Unc-5 death domain and a nanobody: mutants tried in order, and what each does at the interface

Target, the death domain of netrin receptor Unc-5 from Drosophila melanogaster: LICGALDPPRADERDWRLLAKKLNTDRYIAYFATKASPTEQILNLWECRANSSPGSSSNSVSHTIMALLLTLKEMGRQDVLDIIVETI
Starting binder, a nanobody (VHH) numbered sequentially along the chain: EVQLVESGGGLVQPGGSLRLSCTASGMIDIIVVMGWYRQAPGNQRELAATISFDGRTKYADSVKGRFTISRDKNTVYLQMNSLKPEDTAVYYCHLGVLYGPFSARSYWGQGTQVTVSS

Computed backbone of the complex, before any changes:
């Protein structure tokens, strides 16, 4: 779903590489590039870090999901948002 | 537990108007899409109108210009104008919710009958 839309590389780099940067996981980009789905690895790591962060006062699942949706919009990837909306 | 409460259906003459509403309640955090699907006797359920979390709307071609969907927090409305007998169907509220990047759920209302009789 999301992985299928972001895993293919784009010339403008608005793919899993930009997602990794926006989600503060870009130091692992070389590692993610070795995986079948870099997006899946990014989201798993980000979700794990968000849930275990001692500084997170809003660590509910709903706040994590809203942040992801807004990140996709900020990346200019409305096509991914449309896929999420249409697949549900 | 998520519950959908639908209202506004009924019997109208051709050319008339109805306003459907659907309120979602329960443990709902992120509603990604809300909308209305309809099913006439002998047909498959089809999309009538949806509205996404960012306000974008989608309509079936058969209702464009006549139906208007809108959302206020957890309530979705469908304004149906210029109703035709072919709009006669059971209208189901639909709610799409994300609980995680890989965890989505759909919820459906019980359905409300809309009958347009000449």
């Amino acid at each position: 779903l999301i992985c299928g839309a972001l895993d293919p590389p784009r010339a403008d780099e608005r793919d899993w590489r930009l997602l990794a940067k926006k989600l503060n996981t870009d130091r692992y980009i070389a590692y993610f590039a070795t995986k079948a789905s870099p997006t899946e690895q990014i989201l798993n790591l980000w979700e794990c870090r968000a849930n275990s962060s001692p500084g997170s006062s809003s660590n509910s699942v709903s706040h994590t999901i809203m942040a992801l949706l807004l990140t996709l919009k900020e990346m200019g990837r409305q096509d991914v948002l449309d896929i999420i909306v249409e697949t549900i | 537990e998520v519950q959908l409460v639908e209202s506004g259906g009924g019997l109208v003459q051709p050319g008339g108007s109805l306003r459907l509403s659907c309120t979602a309640s329960g443990m709902i955090d992120i509603i990604v899409v809300m909308g209305w699907y309809r099913q006439a006797p002998g047909n498959q359920r089809e999309l009538a109108a949806t509205i996404s979390f960012d306000g974008r709307t989608k309509y079936a071609d058969s209702v464009k210009g006549r139906f208007t969907i809108s959302r206020d927090k957890n309530t979705v409305y469908l304004q149906m104008n210029s109703l035709k007998p072919e709009d006669t169907a059971v209208y189901y509220c639909h709610l799409g919710v994300l609980y995680g990047p890989f965890s989505a759920r759909s919820y459906w209302g019980q359905g409300t009958q809309v009958t347009v009789s000449s």

The structures and binding outcomes below all come from computational prediction; none has been measured in a laboratory.

1. Applied to the running best, which here is the starting design, I30A/V32A/F53L/H94G is predicted to disfavor binding. Before the change, the binder's Ile30 (CDR1) lies against target Ser62, Ile65 and Met66, Val32 (CDR1) against target Val85 and Ile88, and Phe53 (CDR2) against target Leu69 and Leu81. His94, at the start of CDR3, only grazes target Ile88. In the mutant, none of the four new side chains can be placed with confidence, so there are no new contacts to read. Three of the mutations shrink a hydrophobic side chain that faces hydrophobic target residues, which probably costs buried surface, but the four are not separated. The starting design stays the running best.

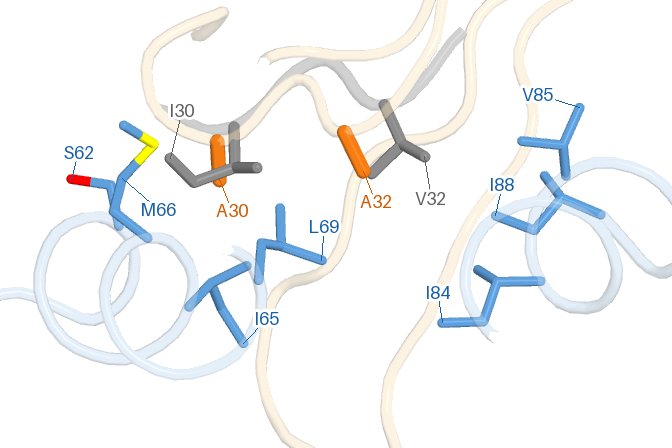
Close-up of I30A and V32A, with the old side chains in gray, the new ones in orange and target residues including Ser62, Ile65, Met66, Val85 and Ile88 in blue. Here and below, any dashes link polar atoms that lie close in one sampled model; some don't hold up in repeat predictions, and the text doesn't count them.

2. Following D29Q/R56H, the target is predicted to be bound about as well as by the running best. Asp29 in CDR1 sits against target Ser62, and Gln29 hydrogen-bonds to that same serine. Arg56 in CDR2 lies along target Gln78 and forms a salt bridge with target Asp82, while His56 keeps no steady contact with the target. One contact is gained and a charged one is lost, with no net change predicted. A plausible reading is that the salt bridge contributes little overall, though a gain at position 29 could be hiding a loss at 56. Neither mutation is carried forward.

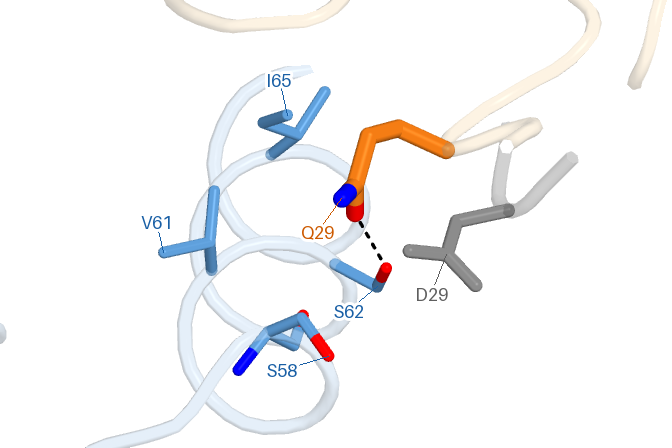
Close-up of D29Q near target Ser58, Val61, Ser62 and Ile65.

3. The D29N/V32W/D54H/R56Q variant shows roughly unchanged predicted binding. Asn29 moves from target Ser62 to target Ile65. Trp32, despite its size, only brushes target Ile88, whereas Val32 lies against both Val85 and Ile88. In CDR2, Asp54 gives up its hydrogen bond to target Gln78 when it becomes His, and Gln56 has neither the salt bridge to Asp82 nor the firm contact with Gln78. Elsewhere, the binder's Ile31 gains target Ile65 and Val33 gains Ile88, while Ile30 loses Ile65 and Ala104 loses Ile88. The new contacts may offset the lost ones, but four mutations at once leave each one's share unknown. The running best is still the starting design.

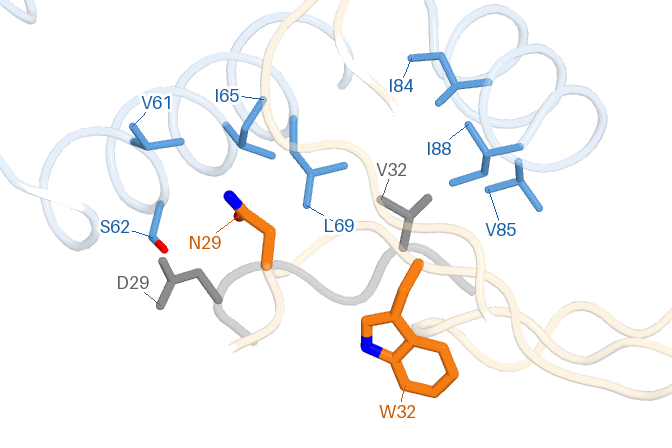
Close-up of D29N and V32W with target Ser62, Ile65, Val85 and Ile88 among the residues drawn.

4. Applied to the running best, D54Q is predicted to favor binding. This is a single mutation, so the effect belongs to it. Asp54 in CDR2 hydrogen-bonds to target Gln78, and Gln54 makes that bond too. The other shifts are small: the binder's Asp29 now hydrogen-bonds to target Ser62, and Phe53 loses its contact with target Leu81. The likely reason is that Gln, longer and uncharged, keeps the polar contact without placing a negative charge there. The contacts alone don't settle it, since the main one is the same before and after. D54Q is carried forward in the new running best.

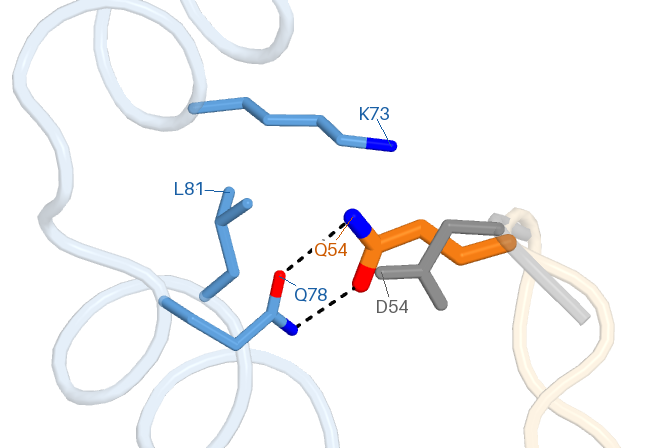
Close-up of D54Q with target Lys73, Gln78 and Leu81.

5. Following L98M, the target is predicted to be bound about as well as by the running best. Leu98 is in CDR3 and lies against target Ile65 and Ile88. Met98 keeps Ile65 but no longer rests on Ile88. Both side chains are hydrophobic and similar in size, which probably explains why the swap is tolerated. The running best keeps Leu98.

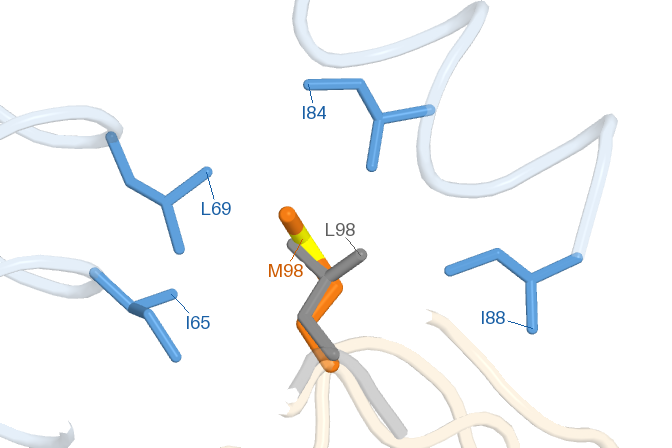
Close-up of L98M with target Ile65, Leu69, Ile84 and Ile88.

6. The D29E/I30F variant shows better predicted binding. Both mutations are in CDR1. Asp29 hydrogen-bonds to target Ser62; Glu29 lies against target Val61, and its backbone takes over the hydrogen bond to Ser62. Ile30 covers target Ser62, Ile65 and Met66, whereas Phe30 covers Ile65, Met66 and Leu69. The binder's Pro101, in CDR3, also gains target Leu68. The larger aromatic side chain at position 30 probably suits this hydrophobic patch, but the pair is tested together, so the gain can't be assigned to either mutation. Both are carried forward.

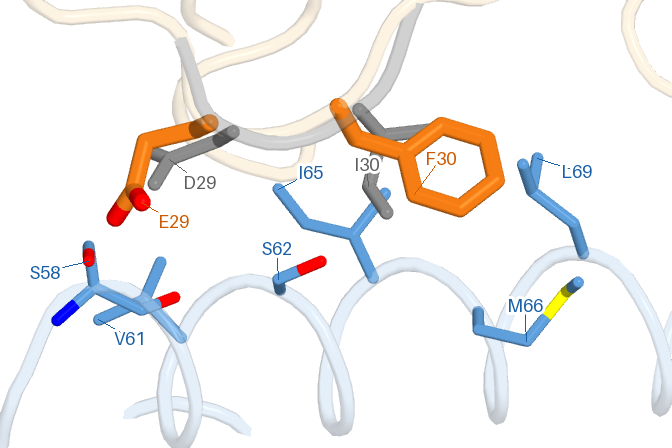
Close-up of D29E and I30F with target Val61, Ser62, Ile65, Met66 and Leu69 among the residues drawn.

7. Applied to the running best, V32L/R56H/L98M/G100S is predicted to favor binding. Val32 in CDR1 only skims target Leu69, Val85 and Ile88, while Leu32 settles against target Ile84. In CDR2, Arg56 gives up its salt bridge with Asp82, and His56 makes only light contact with Gln78 and Asp82. In CDR3, Met98 keeps target Ile65 and lets go of Ile88, and Ser100 adds a light touch on Glu47 to the one Gly100 has on Ile65. Around them, the side chain of the binder's Glu29 now hydrogen-bonds to the backbone of target Ser62, Phe102 reaches Asn44, and Ser106 replaces Ala104 against Ile88. The longer Leu32 may help by filling more hydrophobic space, but nothing here isolates it. All four mutations are carried forward.

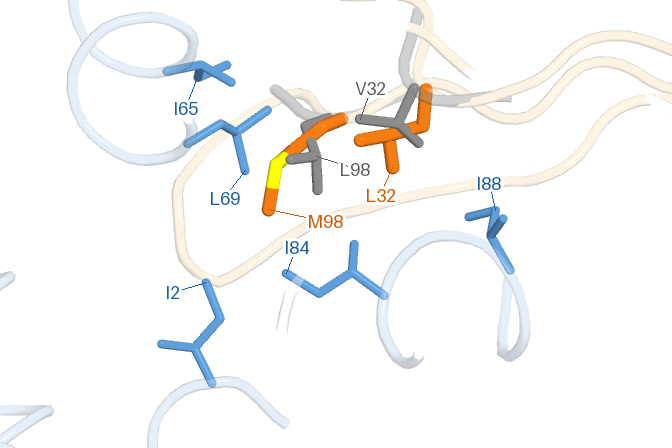
Close-up of V32L and L98M with target Ile2, Ile65, Leu69, Ile84 and Ile88.

8. Following G96A, the target is predicted to be bound worse than by the running best. Gly96 is in CDR3 and just grazes target Ile88. Ala96 makes firmer contact with Ile88, and the nearby Ala104 does too. The contacts therefore increase while the prediction gets worse, so they don't explain the result. One possibility is that even an added methyl group is too bulky at this point in the loop. Gly96 stays.

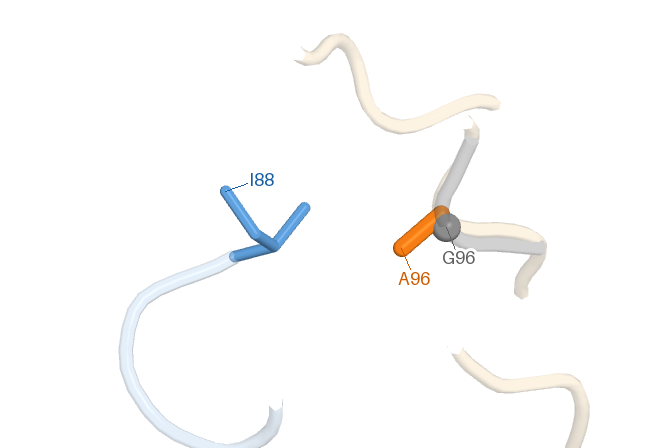
Close-up of G96A with target Ile88.

9. The F53V variant shows poorer predicted binding. Phe53 in CDR2 lies against target Leu69, Leu81 and Val85. Val53 has only a faint contact with Leu69, and the adjacent Ser52 loses Val85 as well. Some contacts appear in CDR1: Glu29 gains a hydrogen bond to target Ser62, Phe30 reaches Ser62, and Leu32 reaches Leu81. They don't make up the difference. Val is hydrophobic too, so the likely problem is its smaller size. As the only mutation, F53V carries the whole effect, and the running best keeps Phe53.

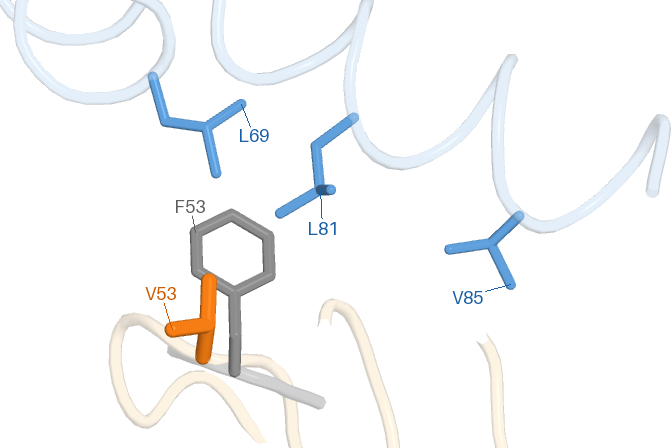
Close-up of F53V with target Leu69, Leu81 and Val85.

10. Applied to the running best, E29Q is predicted to be roughly binding-neutral. Glu29 in CDR1 lies against target Val61 and Ser62, its backbone hydrogen-bonds to Ser62, and its side chain hydrogen-bonds to the backbone of that serine. Gln29 keeps Val61 and the hydrogen bond made by its own backbone, but not the one made by the side chain. Because the charge can go without a predicted penalty, it is probably not essential here. The running best keeps Glu29.

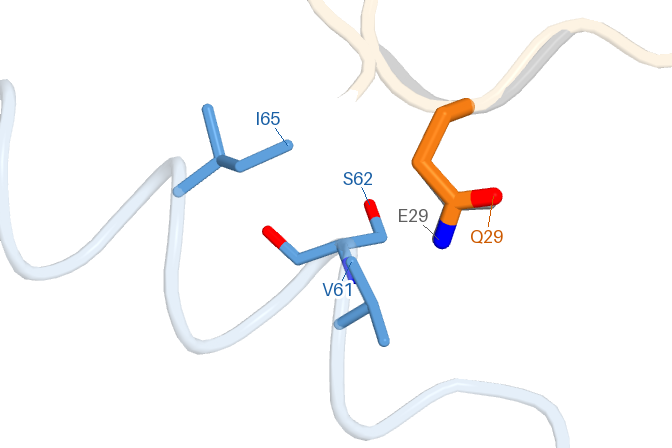
Close-up of E29Q with target Val61, Ser62 and Ile65.

11. Following F53L/S106V, the target is predicted to be bound far worse than by the running best. Phe53 covers target Leu69, Leu81 and Val85 from CDR2, and Ser106, near the end of CDR3, rests on target Ile88. Neither Leu53 nor Val106 can be placed with confidence, so the new contacts can't be described. Leu lacks the aromatic ring of Phe, which may matter against this hydrophobic patch, but the mutant doesn't show how much of the large loss comes from position 106. Both mutations are dropped.

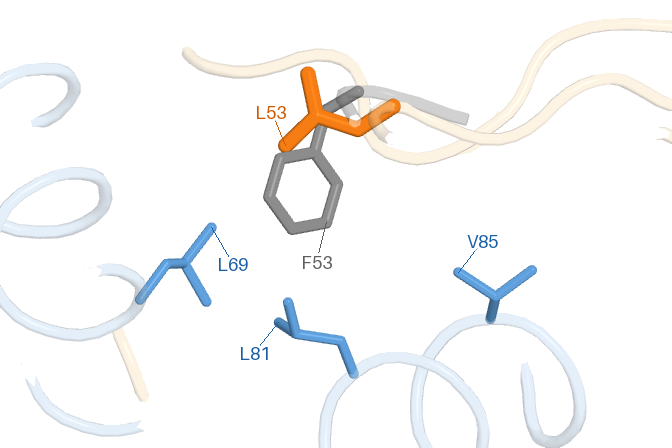
Close-up of F53L with target Leu69, Leu81 and Val85.

12. The A104T variant shows better predicted binding. Ala104 is in CDR3 and makes only slight contact with target Ile88. Thr104 lies firmly against Ile88, while the binder's Ser106 backs away from it. The same target residue is thus covered from a different position. Thr is somewhat larger than Ala and probably fills the space beside Ile88 better. This is a single mutation, so the gain is its own, and A104T joins the running best.

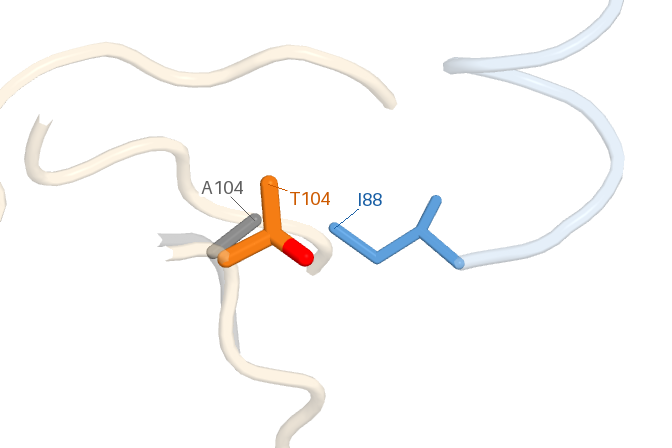
Close-up of A104T with target Ile88.

13. Applied to the running best, T104S is predicted to be roughly binding-neutral. Thr104 lies against target Ile88; Ser104 hardly reaches it, but Ser106 comes back to cover the same residue. That exchange probably accounts for the level result, and it suggests that a small hydroxyl-bearing side chain is enough at position 104. Thr104 stays in the running best.

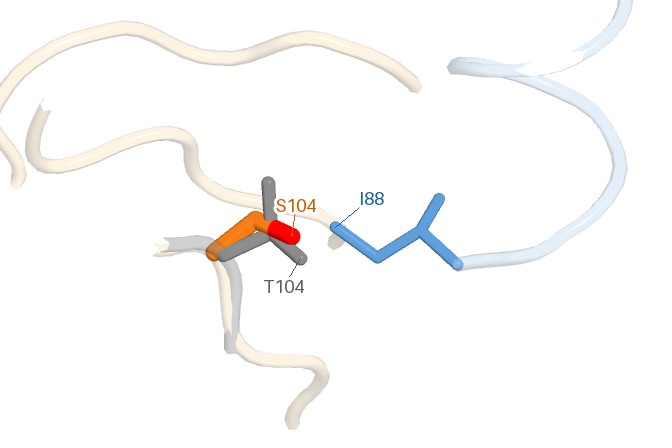
Close-up of T104S with target Ile88.

14. Following Y99L, the target is predicted to be bound about as well as by the running best. Tyr99 is in CDR3, yet it has only marginal contact with target Val61 and Ile65, and Leu99 has the same. Nearby, Met98 gains target Ile84, and the side chain of Glu29 loses its hydrogen bond to the backbone of Ser62. A residue this lightly engaged probably has little to lose when its aromatic ring goes. The running best keeps Tyr99.

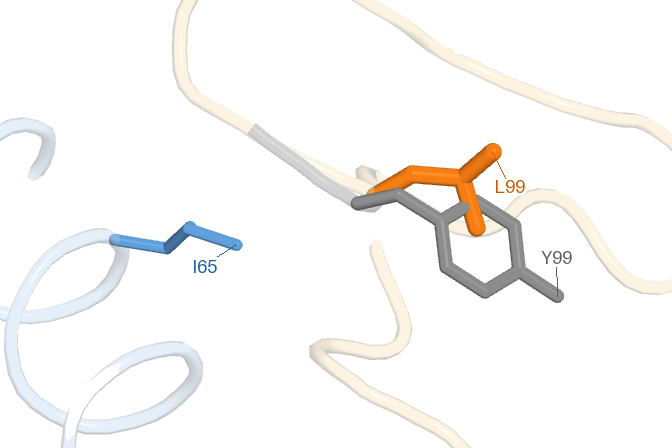
Close-up of Y99L with target Ile65.

15. The F30A variant shows poorer predicted binding. Phe30 in CDR1 covers target Ile65, Met66 and Leu69, and Ala30 reaches only Ile65. The side chain of Glu29 also loses its hydrogen bond to the backbone of Ser62. Leu32 shifts from Ile84 to Ile88, His94 gains Ile88, and Met98 gains Ile84, but these changes don't rescue the prediction. The most likely reason is the loss of hydrophobic bulk. Since nothing else is mutated, this is direct predicted evidence that position 30 matters, and Phe30 stays.

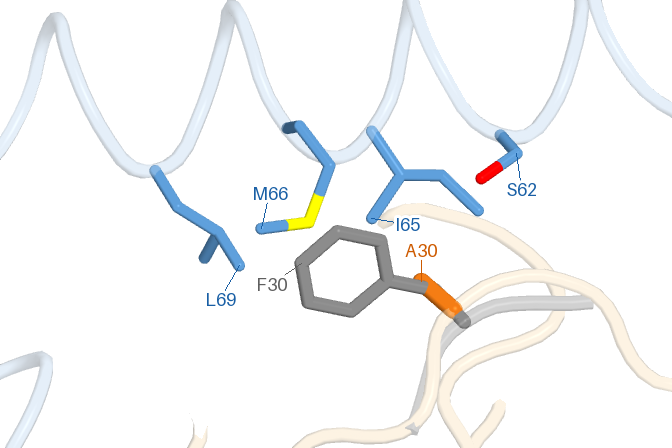
Close-up of F30A with target Ser62, Ile65, Met66 and Leu69.

16. Applied to the running best, L32M is predicted to be roughly binding-neutral. Leu32 in CDR1 lies against target Ile84. Met32 covers Leu69, Ile84 and Ile88, and the binder's Met98 gains Ile84 too. The extra contacts bring no predicted gain, and nothing in the modelled interface says why. The two side chains are both hydrophobic and of similar size, so either probably suits the site. Leu32 is kept.

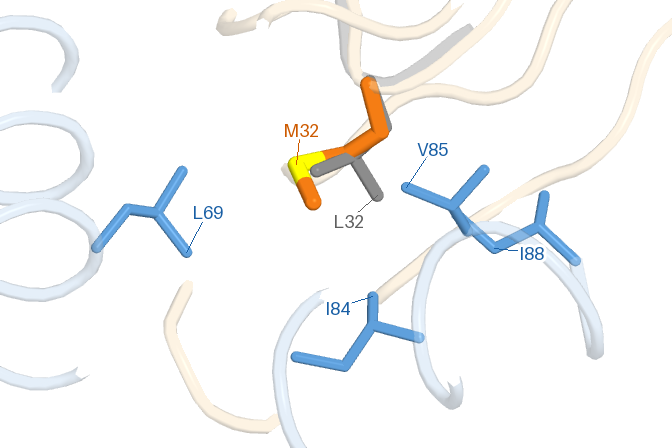
Close-up of L32M with target Leu69, Ile84, Val85 and Ile88.

17. Following F53Y, the target is predicted to be bound about as well as by the running best. Phe53 covers target Leu69, Leu81 and Val85 from CDR2. Tyr53 holds on to Leu69 and Val85 and gives up Leu81. Keeping an aromatic ring probably preserves most of what this position offers, and the added hydroxyl brings no predicted benefit. Phe53 remains.

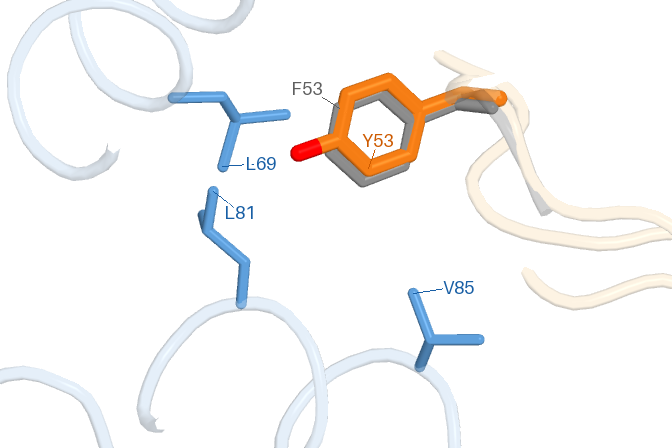
Close-up of F53Y with target Leu69, Leu81 and Val85.

18. The E29I/F30L/P101N/F102H variant shows far poorer predicted binding. In CDR1, Ile29 loses both hydrogen bonds to target Ser62 and merely lies against it, Leu30 keeps Ile65 and Met66 but not Leu69, and the unmutated Leu32 moves from Ile84 to Ile88. In CDR3, Pro101 sits against target Glu47 and Leu68, while Asn101 sits against Leu43, Trp46 and Leu68. Phe102 covers Cys3, Glu40, Leu43 and Asn44; His102 has only weak contact with Leu43, Asn44 and Glu47. Replacing Phe102 with a smaller, more polar side chain may account for part of the loss, but the four mutations are not separated. None is kept.

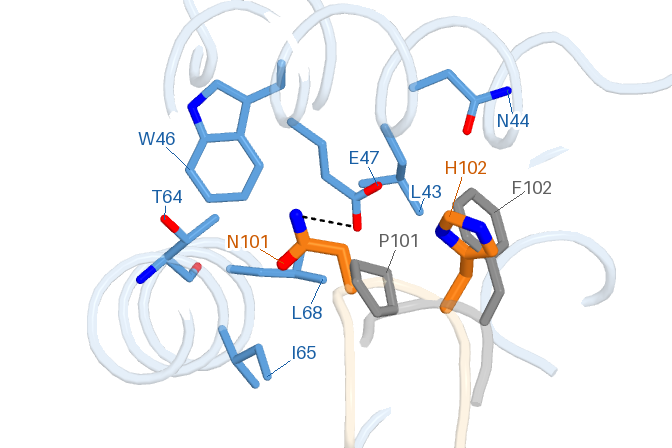
Close-up of P101N and F102H with target Leu43, Asn44, Trp46, Glu47 and Leu68 among the residues drawn.

The overall best is therefore the mutant from paragraph 12, which carries D29E, I30F, V32L, D54Q, R56H, L98M, G100S and A104T. It is predicted to bind far better than the starting design, with moderate confidence in the modelled interface.

Final design: EVQLVESGGGLVQPGGSLRLSCTASGMIEFILVMGWYRQAPGNQRELAATISFQGHTKYADSVKGRFTISRDKNTVYLQMNSLKPEDTAVYYCHLGVMYSPFSTRSYWGQGTQVTVSS

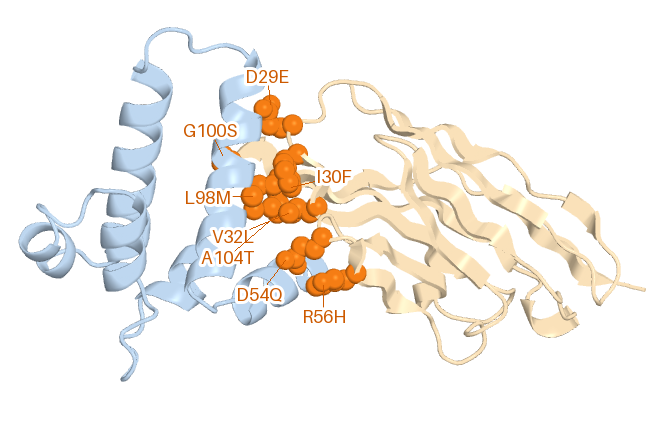
The whole final complex, with the target in pale blue, the binder in pale orange and the side chains that differ from the start as orange spheres.

What does this target want from a binder? The predictions favor hydrophobic side chains from all three CDRs, set against a largely hydrophobic face, with a few polar contacts around them. The clearest positions are 30 and 53. Position 30 favors a large hydrophobic side chain against target Ile65, Met66 and Leu69: Phe is the best found, and cutting it to Ala is costly. Position 53 favors an aromatic one against Leu69 and Val85: Phe and Tyr are predicted to do about equally well, Val does worse, and Leu appears only in losing combinations. Position 32 accepts Leu or Met, and position 98 accepts Leu or Met.

Among the polar positions, 54 favors Gln, which bonds to target Gln78 without a charge. Position 29 does well with Glu or Gln beside Ser62, so the charge looks optional. Position 104 favors Thr or Ser over Ala near Ile88. Arg56 and its salt bridge appear dispensable, though His and Gln are tested there only alongside other mutations, and the value of Ser100 is likewise unresolved.

As for what to avoid, the predictions speak against trimming positions 30 or 53 and against adding even a methyl group at Gly96. Changing Pro101 and Phe102 looks risky, but that rests on one combined mutant. More contacts are also no guarantee: G96A gains them and is predicted to bind worse, and L32M gains them for no predicted benefit.